Engineer: The target is a GDSL esterase/lipase from Acorus, possibly one domain of it: MSLLSTLSRRLKTLYSLGARKFVLLNINPNGCAPVVTAPMSGLCNEAINAAILYYNAHLRLLVDHLRLSMPDSKLVYINAYKIIRDIIDDPTHEGFSEVKQPCCKVSSNGLLCERGRSVCQRRNSYLYFDGLHVTDAVNALIARKAYGTNNIFEAYPTNVKNLARL

The starting nanobody, numbered sequentially along its chain, is: QVQLVESGGGLVQAGGSLRLSCAASGSISNILAMGWYRQAPGKQRELVAAILSNGVTTYADSVKGRFTISRDNAKNTVYLQMNSLKPGDTAVYYCNLVQIILGGIRFYWGQGTQVTVSS

Backbone model:
Amino acid sequence: MSLLSTLSRRLKTLYSLGARKFVLLNINPNGCAPVVTAPMSGLCNEAINAAILYYNAHLRLLVDHLRLSMPDSKLVYINAYKIIRDIIDDPTHEGFSEVKQPCCKVSSNGLLCERGRSVCQRRNSYLYFDGLHVTDAVNALIARKAYGTNNIFEAYPTNVKNLARL
Amino acid sequence: QVQLVESGGGLVQAGGSLRLSCAASGSISNILAMGWYRQAPGKQRELVAAILSNGVTTYADSVKGRFTISRDNAKNTVYLQMNSLKPGDTAVYYCNLVQIILGGIRFYWGQGTQVTVSS
């Protein structure tokens, strides 16, 4: 059973129980996560990112389909992929100074923080906390954009603030 | 969860060949990529070769033309054919699997298999 068909079924179940407003986030550009880039001399694995974009495109199509198949529902698609990619491409615009190195010292497998090691001093200026996970500052930025962005490429077809008024 | 089991490592003379295997089991749906990384003592883990779910392959420059990655989808097994081995290829080789899940991706590592290339 595909991942998107499972999601569709779960959303239809919530709809049958009375839910009408939905917010869905796509998948981050994890080809740029430190676990991937460290073994690649700091470069993003754009083949992984292309596979994620393919999934995200189909997720967006699912949102459009569900809007038709679930009458009176309102669905918002949040493009976390784009928001994070924009940070990587222009970090200082959103106040980030480090988009490649994790805030913690990662263990030899590149995923988790090494026990007993200090973390970076300015975690709010780091994109990544460990080998895979973004910092709380990035999560807060995604939430702020999801709520109030006027950019349809960040929130489609509208933002969460507008969704709440419907 | 996903479990990865590597095999095929060992001691080989320079110029020789080895074939590594990595079998994936458990919750193995929605695989994005499988691959091989290696880590020599005192060095950072580096990508050796990867194969994406669509069949696209990538290789580190140091192994291009000598190593070949392949996948048996029926067995969920990835192979690394290593030819013309050099002492600089000596490392622990780790299998990797990247899986899409709802809300993100997961990375899995095997326990590693030692490859030693004697001069």
């Amino acid at each position: 059973m595909s991942l998107l068909s499972t999601l569709s079924r779960r959303l239809k179940t919530l709809y049958s129980l009375g839910a009408r407003k939905f917010v869905l986030l796509n998948i981050n550009p994890n080809g740029c996560a430190p676990v991937v880039t460290a073994p690649m001399s700091g470069l993003c694995n754009e083949a992984i990112n292309a596979a994620i974009l393919y999934y995200n495109a189909h997720l967006r199509l699912l949102v459009d389909h569900l809007r038709l198949s679930m009458p009176d529902s309102k669905l918002v698609y949040i493009n976390a992929y784009k928001i994070i990619r924009d940070i990587i491409d222009d970090p200082t615009h959103e106040g980030f100074s480090e988009v490649k190195q994790p805030c913690c010292k990662v263990s030899s497998n590149g995923l988790l923080c090494e026990r007993g090691r200090s973390v970076c001093q300015r975690r709010n200026s780091y994109l990544y906390f460990d080998g895979l996970h973004v910092t709380d500052a990035v999560n807060a930025l995604i939430a702020r954009k999801a709520y109030g962005t006027n950019n349809i490429f960040e929130a489609y077809p509208t933002n969460v603030k507008n969704l709440a008024r419907l | 969860q996903v479990q990865l089991v590597e095999s095929g490592g060992g001691l080989v003379q320079a110029g020789g060949s080895l074939r590594l295997s990595c079998a994936a089991s458990g919750s193995i749906s929605n695989i994005l990529a499988m691959g091989w990384y290696r880590q020599a003592p005192g060095k950072q883990r580096e990508l050796v070769a990867a194969i994406l779910s669509n069949g696209v392959t990538t290789y580190a420059d140091s192994v291009k033309g000598r190593f070949t990655i392949s996948r048996d989808n029926a067995k969920n097994t990835v192979y690394l054919q290593m030819n013309s081995l050099k002492p600089g290829d000596t490392a622990v080789y780790y299998c990797n699997l990247v899986q899409i899940i709802l809300g993100g991706i997961r990375f899995y590592w095997g326990q590693g298999t030692q490859v030693t290339v004697s001069s």

Analyst: All structures and binding effects here are computational predictions, with no experimental measurements behind them.

Engineer: Does the nanobody lose affinity with N30->F, in CDR1?

Analyst: Yes, it is predicted to lose affinity. The asparagine only grazes target L3, while phenylalanine rests against L3 and Y55, and binder L32 gains target I52. However, framework L47 loses its backbone hydrogen bond to target P39, and W109 stops resting against target N109. Those losses may outweigh the gains, so the starting design stays.

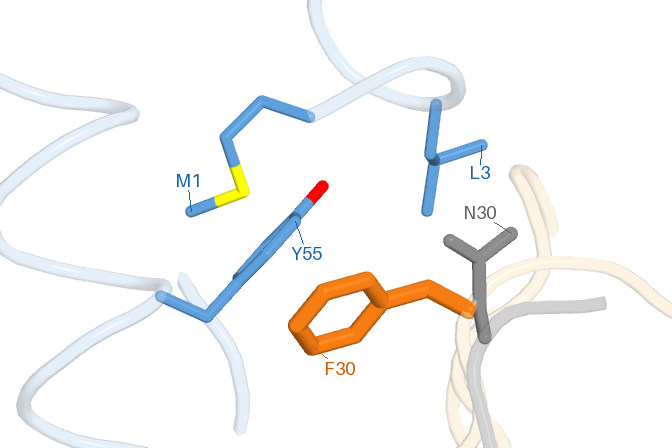
N30->F near target M1, L3 and Y55, with the old side chain gray, the new one orange and target residues blue. The close-ups each come from a single predicted structure, whose polar contacts are dashed; some don't hold up in repeat predictions, and the text doesn't count them.

Engineer: Does binding survive L32->S, also in CDR1?

Analyst: No, predicted binding weakens sharply. Leucine only brushes target A51 and I52, yet with serine the nanobody cannot be placed reliably. A small polar group may suit this greasy surface poorly.

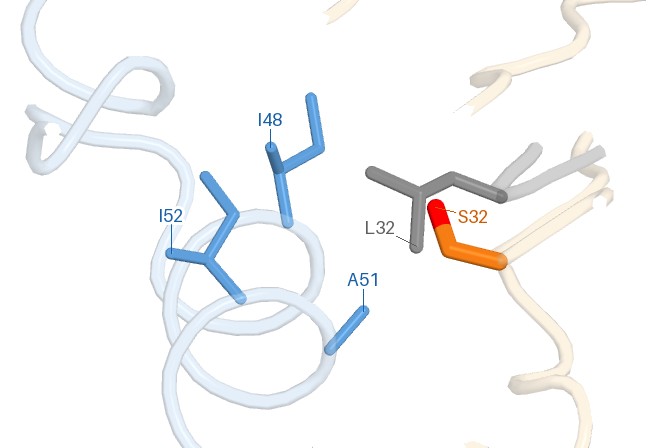
L32->S near target I48, A51 and I52.

Engineer: With L102->R in CDR3, would the complex be more or less stable?

Analyst: Much less stable, by prediction. Leucine lies against target L3 and L7, on a helix, whereas the arginine candidate has no dependable binding arrangement. A positive charge probably fits badly beside those leucines and the nearby target R10.

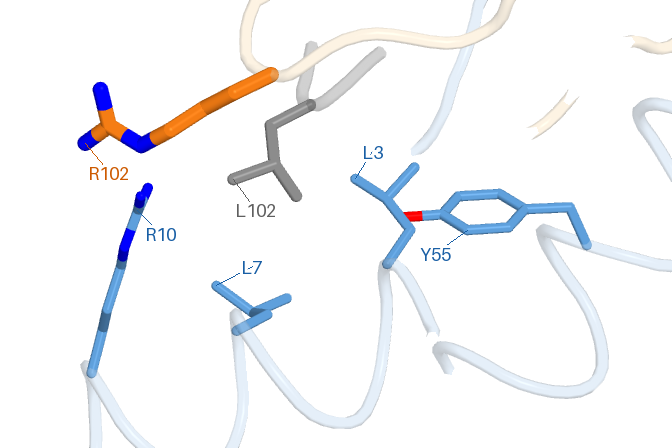
L102->R laid onto the earlier design's pose, near target L3, L7, R10 and Y55.

Engineer: Does F107->L, further along CDR3, cost affinity?

Analyst: Yes, a large loss is predicted. Phenylalanine reaches target V35, V36, L111 and L132, and with leucine the model finds no convincing complex. Being hydrophobic is apparently not enough here.

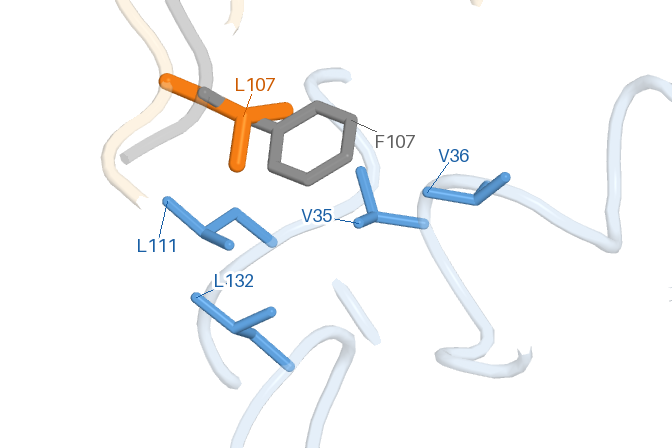
F107->L near target V35, V36, L111 and L132.

Engineer: Does binding come through L102->D intact?

Analyst: No, it is expected to weaken greatly. Aspartate forms a salt bridge with target R10 but gives up leucine's contacts with L3 and L7. Binder N30 also gains target L3, and binder I105 gains target I27. Even so, the charge pair seems a poor trade for hydrophobic contact.

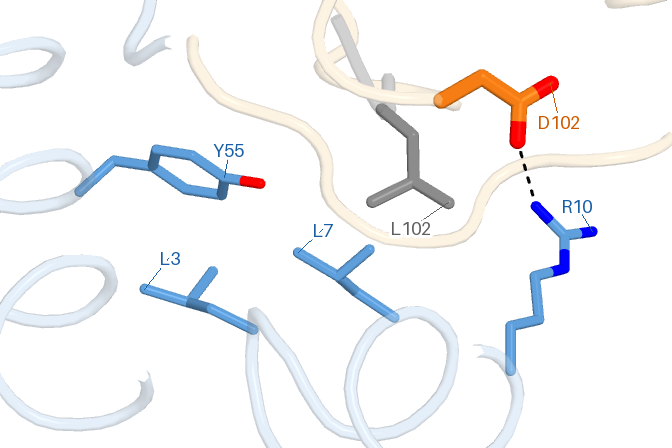
L102->D near target L3, L7, R10 and Y55.

Engineer: Would G103->L, in CDR3, make the complex more or less stable?

Analyst: Less stable in the prediction. Glycine skims target I27, and leucine finds no consistent partner, although binder I105 gains target I52. The swap may simply leave a greasy side chain exposed. The starting design is still the best design so far.

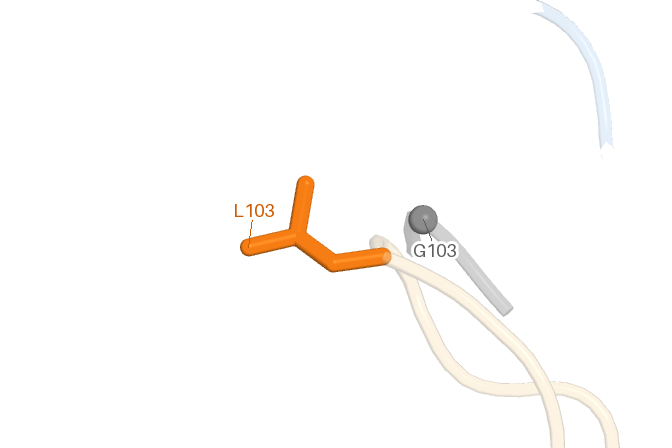
G103->L, with no target residue close enough to be drawn.

Engineer: Does the I100->F candidate, changed in CDR3, lose affinity?

Analyst: No, it gains predicted affinity and becomes the best design so far. Isoleucine contacts target L3, I27 and Y55. Phenylalanine lets go of L3, keeps the other two and adds A51 and I52 on the helix carrying Y55. Binder N30 now settles against target L3, and binder L32 against target I48. The broad ring probably covers this hydrophobic patch more fully.

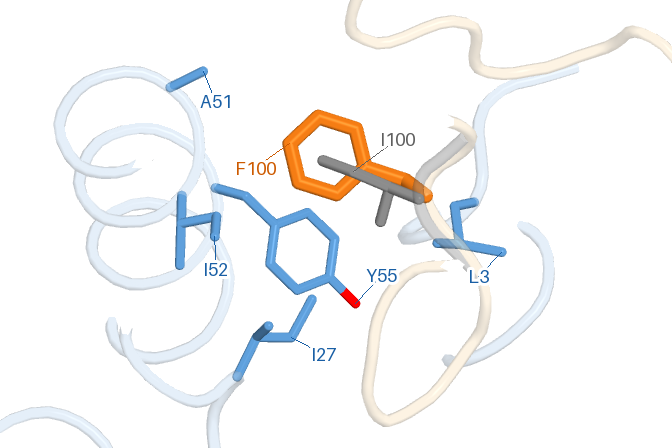
I100->F near target L3, I27, A51, I52 and Y55.

Engineer: With F100 in place, does binding survive G103->N?

Analyst: Yes, predicted binding is about unchanged. Glycine lightly touches target I27, and asparagine only skims L25 and I27. A polar residue seems tolerable at this fringe position, but with no clear gain, glycine stays.

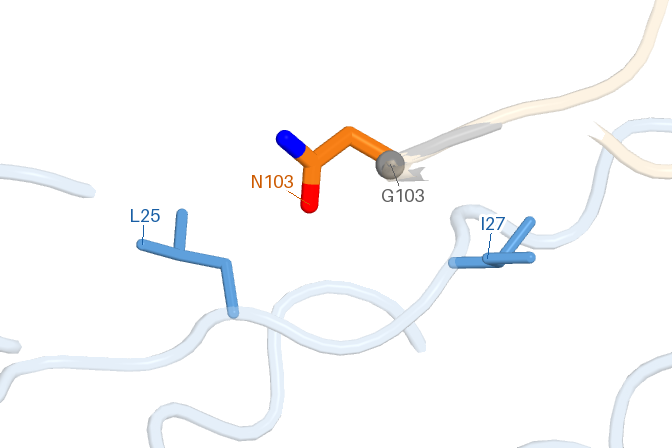
G103->N near target L25 and I27.

Engineer: If L102->I goes in, is the complex more or less stable?

Analyst: It is modelled as more stable, making this the best design so far. With F100 present, both leucine and isoleucine contact target L3, L7 and R10, so the partners don't explain the gain. Isoleucine branches closer to the backbone, which might improve the fit or steady the loop.

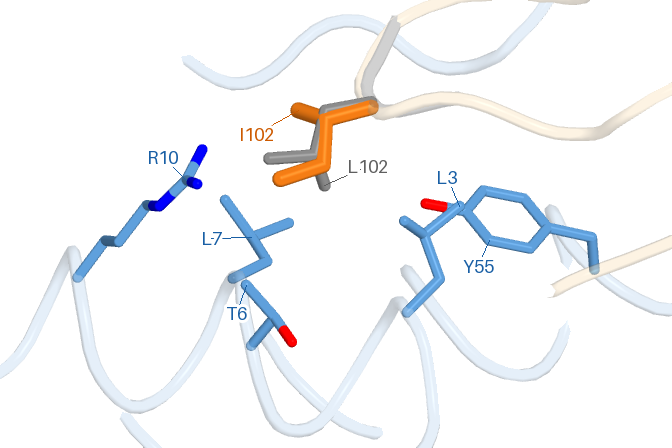
L102->I near target L3, T6, L7, R10 and Y55.

Engineer: Keeping I102, does F100->I lose affinity?

Analyst: Yes, predicted affinity falls steeply. Isoleucine regains target L3 but loses A51 and I52. Binder N30 also loses its hydrogen bond to the target's L3 backbone, and binder L32 loses target I48. The ring appears to support the CDR1 contacts as well as its own, and it stays.

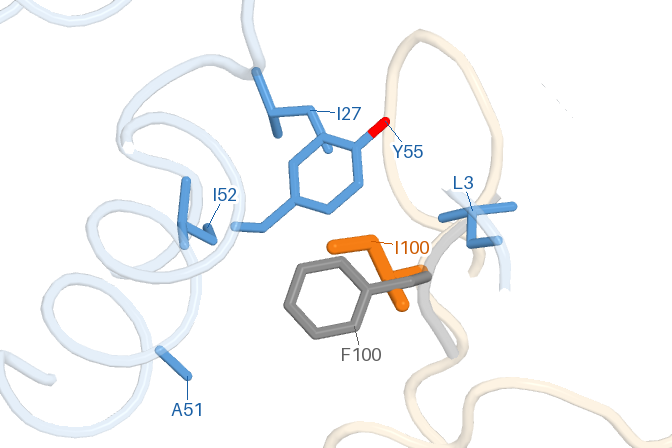
F100->I near target L3, I27, A51, I52 and Y55.

Engineer: Does binding hold up under I102->P?

Analyst: No, computed binding is far weaker. Of isoleucine's target partners, L3, L7 and R10, proline keeps only L3. Binder N30 loses both its hydrogen bond and its close fit to L3. Proline probably lacks the reach, and may also distort the loop.

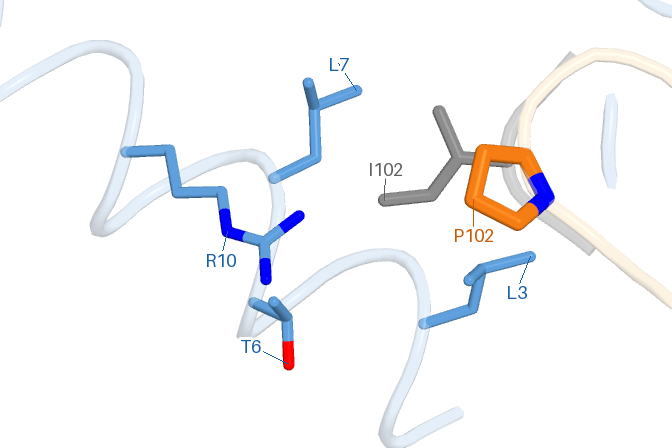
I102->P near target L3, T6, L7 and R10.

Engineer: Would F107->I leave the complex more or less stable?

Analyst: Far less stable, according to the model. Phenylalanine here spans target V35, V36 and L111, while isoleucine retains just L111. Together with the leucine result, this suggests that the site needs the ring's size or flat shape.

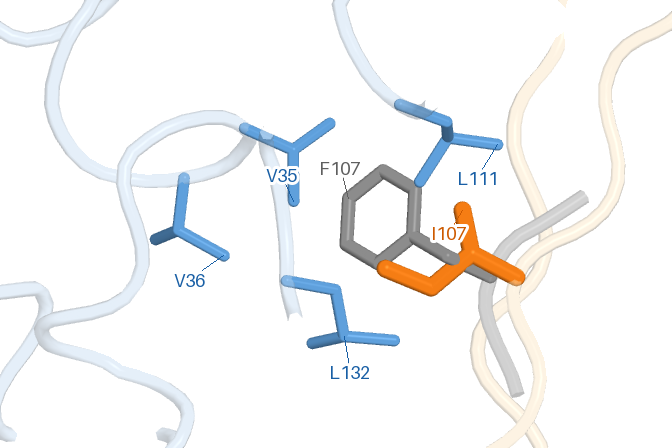
F107->I near target V35, V36, L111 and L132.

Engineer: Is affinity lost with L32->I?

Analyst: No, predicted affinity is roughly preserved. Leucine now contacts target I48 and A51; isoleucine keeps I48, and binder I105 loses target L132. Unlike serine, isoleucine preserves the hydrophobic bulk, which may be what matters. It offers no clear advantage, so L32 stays.

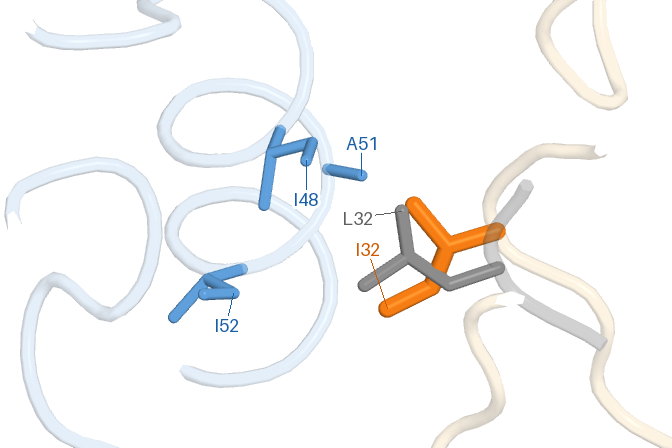
L32->I near target I48, A51 and I52.

Engineer: Does binding survive I101->L, in CDR3?

Analyst: No, it is predicted to weaken drastically. Isoleucine has only glancing contact with target L3 and I27, yet the leucine candidate yields no trustworthy complex. The contacts don't explain this; I101 may help shape the loop between F100 and I102.

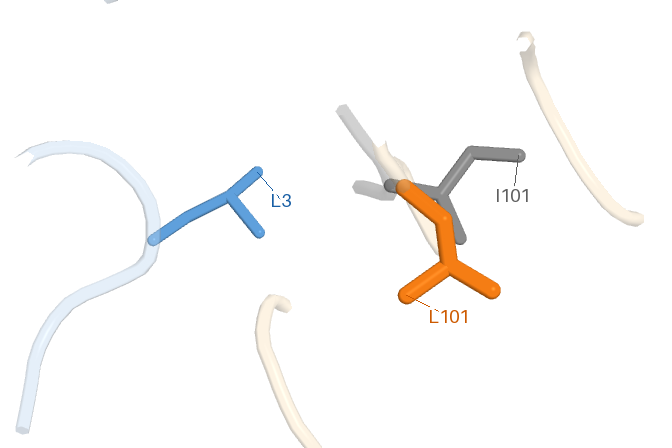
I101->L laid onto the earlier design's pose, near target L3.

Engineer: With V98->I, near the start of CDR3, is the complex more or less stable?

Analyst: More stable by prediction, so this is now the best design so far. Valine makes no lasting contact with the target, while isoleucine reaches target I48, which binder L32 also touches. The extra carbon plausibly closes a small gap while keeping valine's branching.

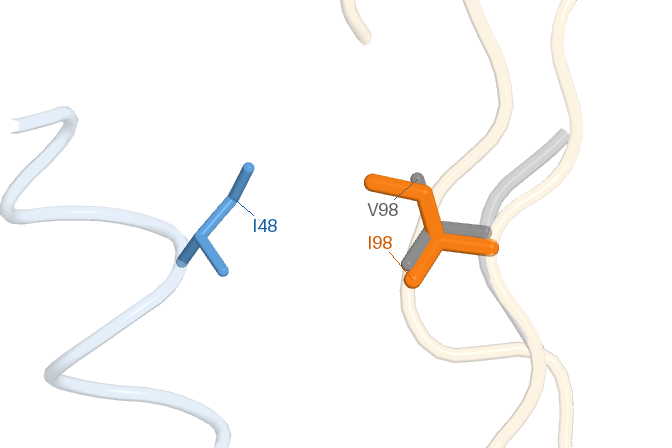
V98->I near target I48.

Engineer: With I98 and I102 both present, does F100->I lose affinity?

Analyst: Yes, a loss is predicted, though smaller than before. Isoleucine again trades target A51 and I52 for L3, and binder L32 loses target I48. I98 may cushion the change, but phenylalanine remains preferred.

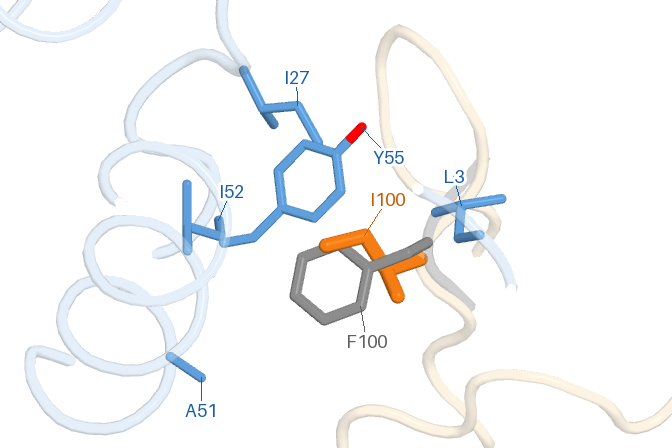
F100->I in the design carrying I98, near target L3, I27, A51, I52 and Y55.

Engineer: Which design comes out best overall?

Analyst: The one with V98->I + I100->F + L102->I, which has a confidently modelled interface and far better predicted binding than the start: QVQLVESGGGLVQAGGSLRLSCAASGSISNILAMGWYRQAPGKQRELVAAILSNGVTTYADSVKGRFTISRDNAKNTVYLQMNSLKPGDTAVYYCNLIQFIIGGIRFYWGQGTQVTVSS

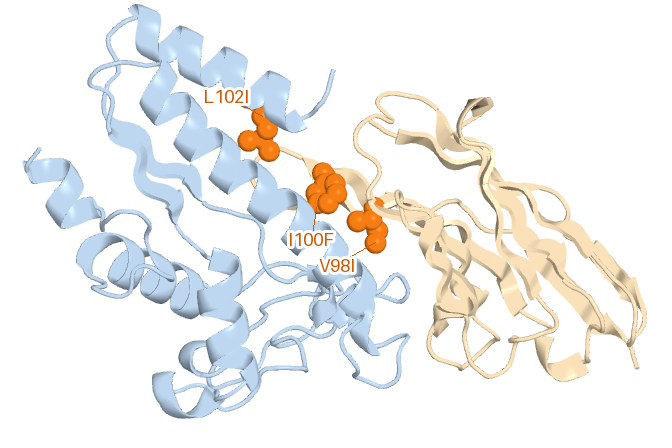
The whole final complex, with the target pale blue, the binder pale orange and the side chains changed by V98->I + I100->F + L102->I as orange spheres.

Engineer: What does this target want from a binder?

Analyst: The predictions favor closely fitted hydrophobic side chains, mostly on CDR3. Position 100 prefers phenylalanine against target I27, A51, I52 and Y55, and so does position 107 against target V35, V36 and L111. Isoleucine is favored at 102, against target L3, L7 and R10, and at 98, against target I48. Position 32 takes leucine or isoleucine beside that same I48.

The predictions also favor keeping binder I101, and binder N30 with its hydrogen bond to the target's L3 backbone. Framework L47 and W109 hydrogen bond to the backbone at target P39 and N109, though neither is varied here.

They argue against charge or proline at 102, smaller aliphatic residues in place of either ring, serine at 32, phenylalanine at 30, and leucine at 101 or 103. On this surface, even similar hydrophobic residues are often predicted to bind very differently, so shape needs as much attention as chemistry.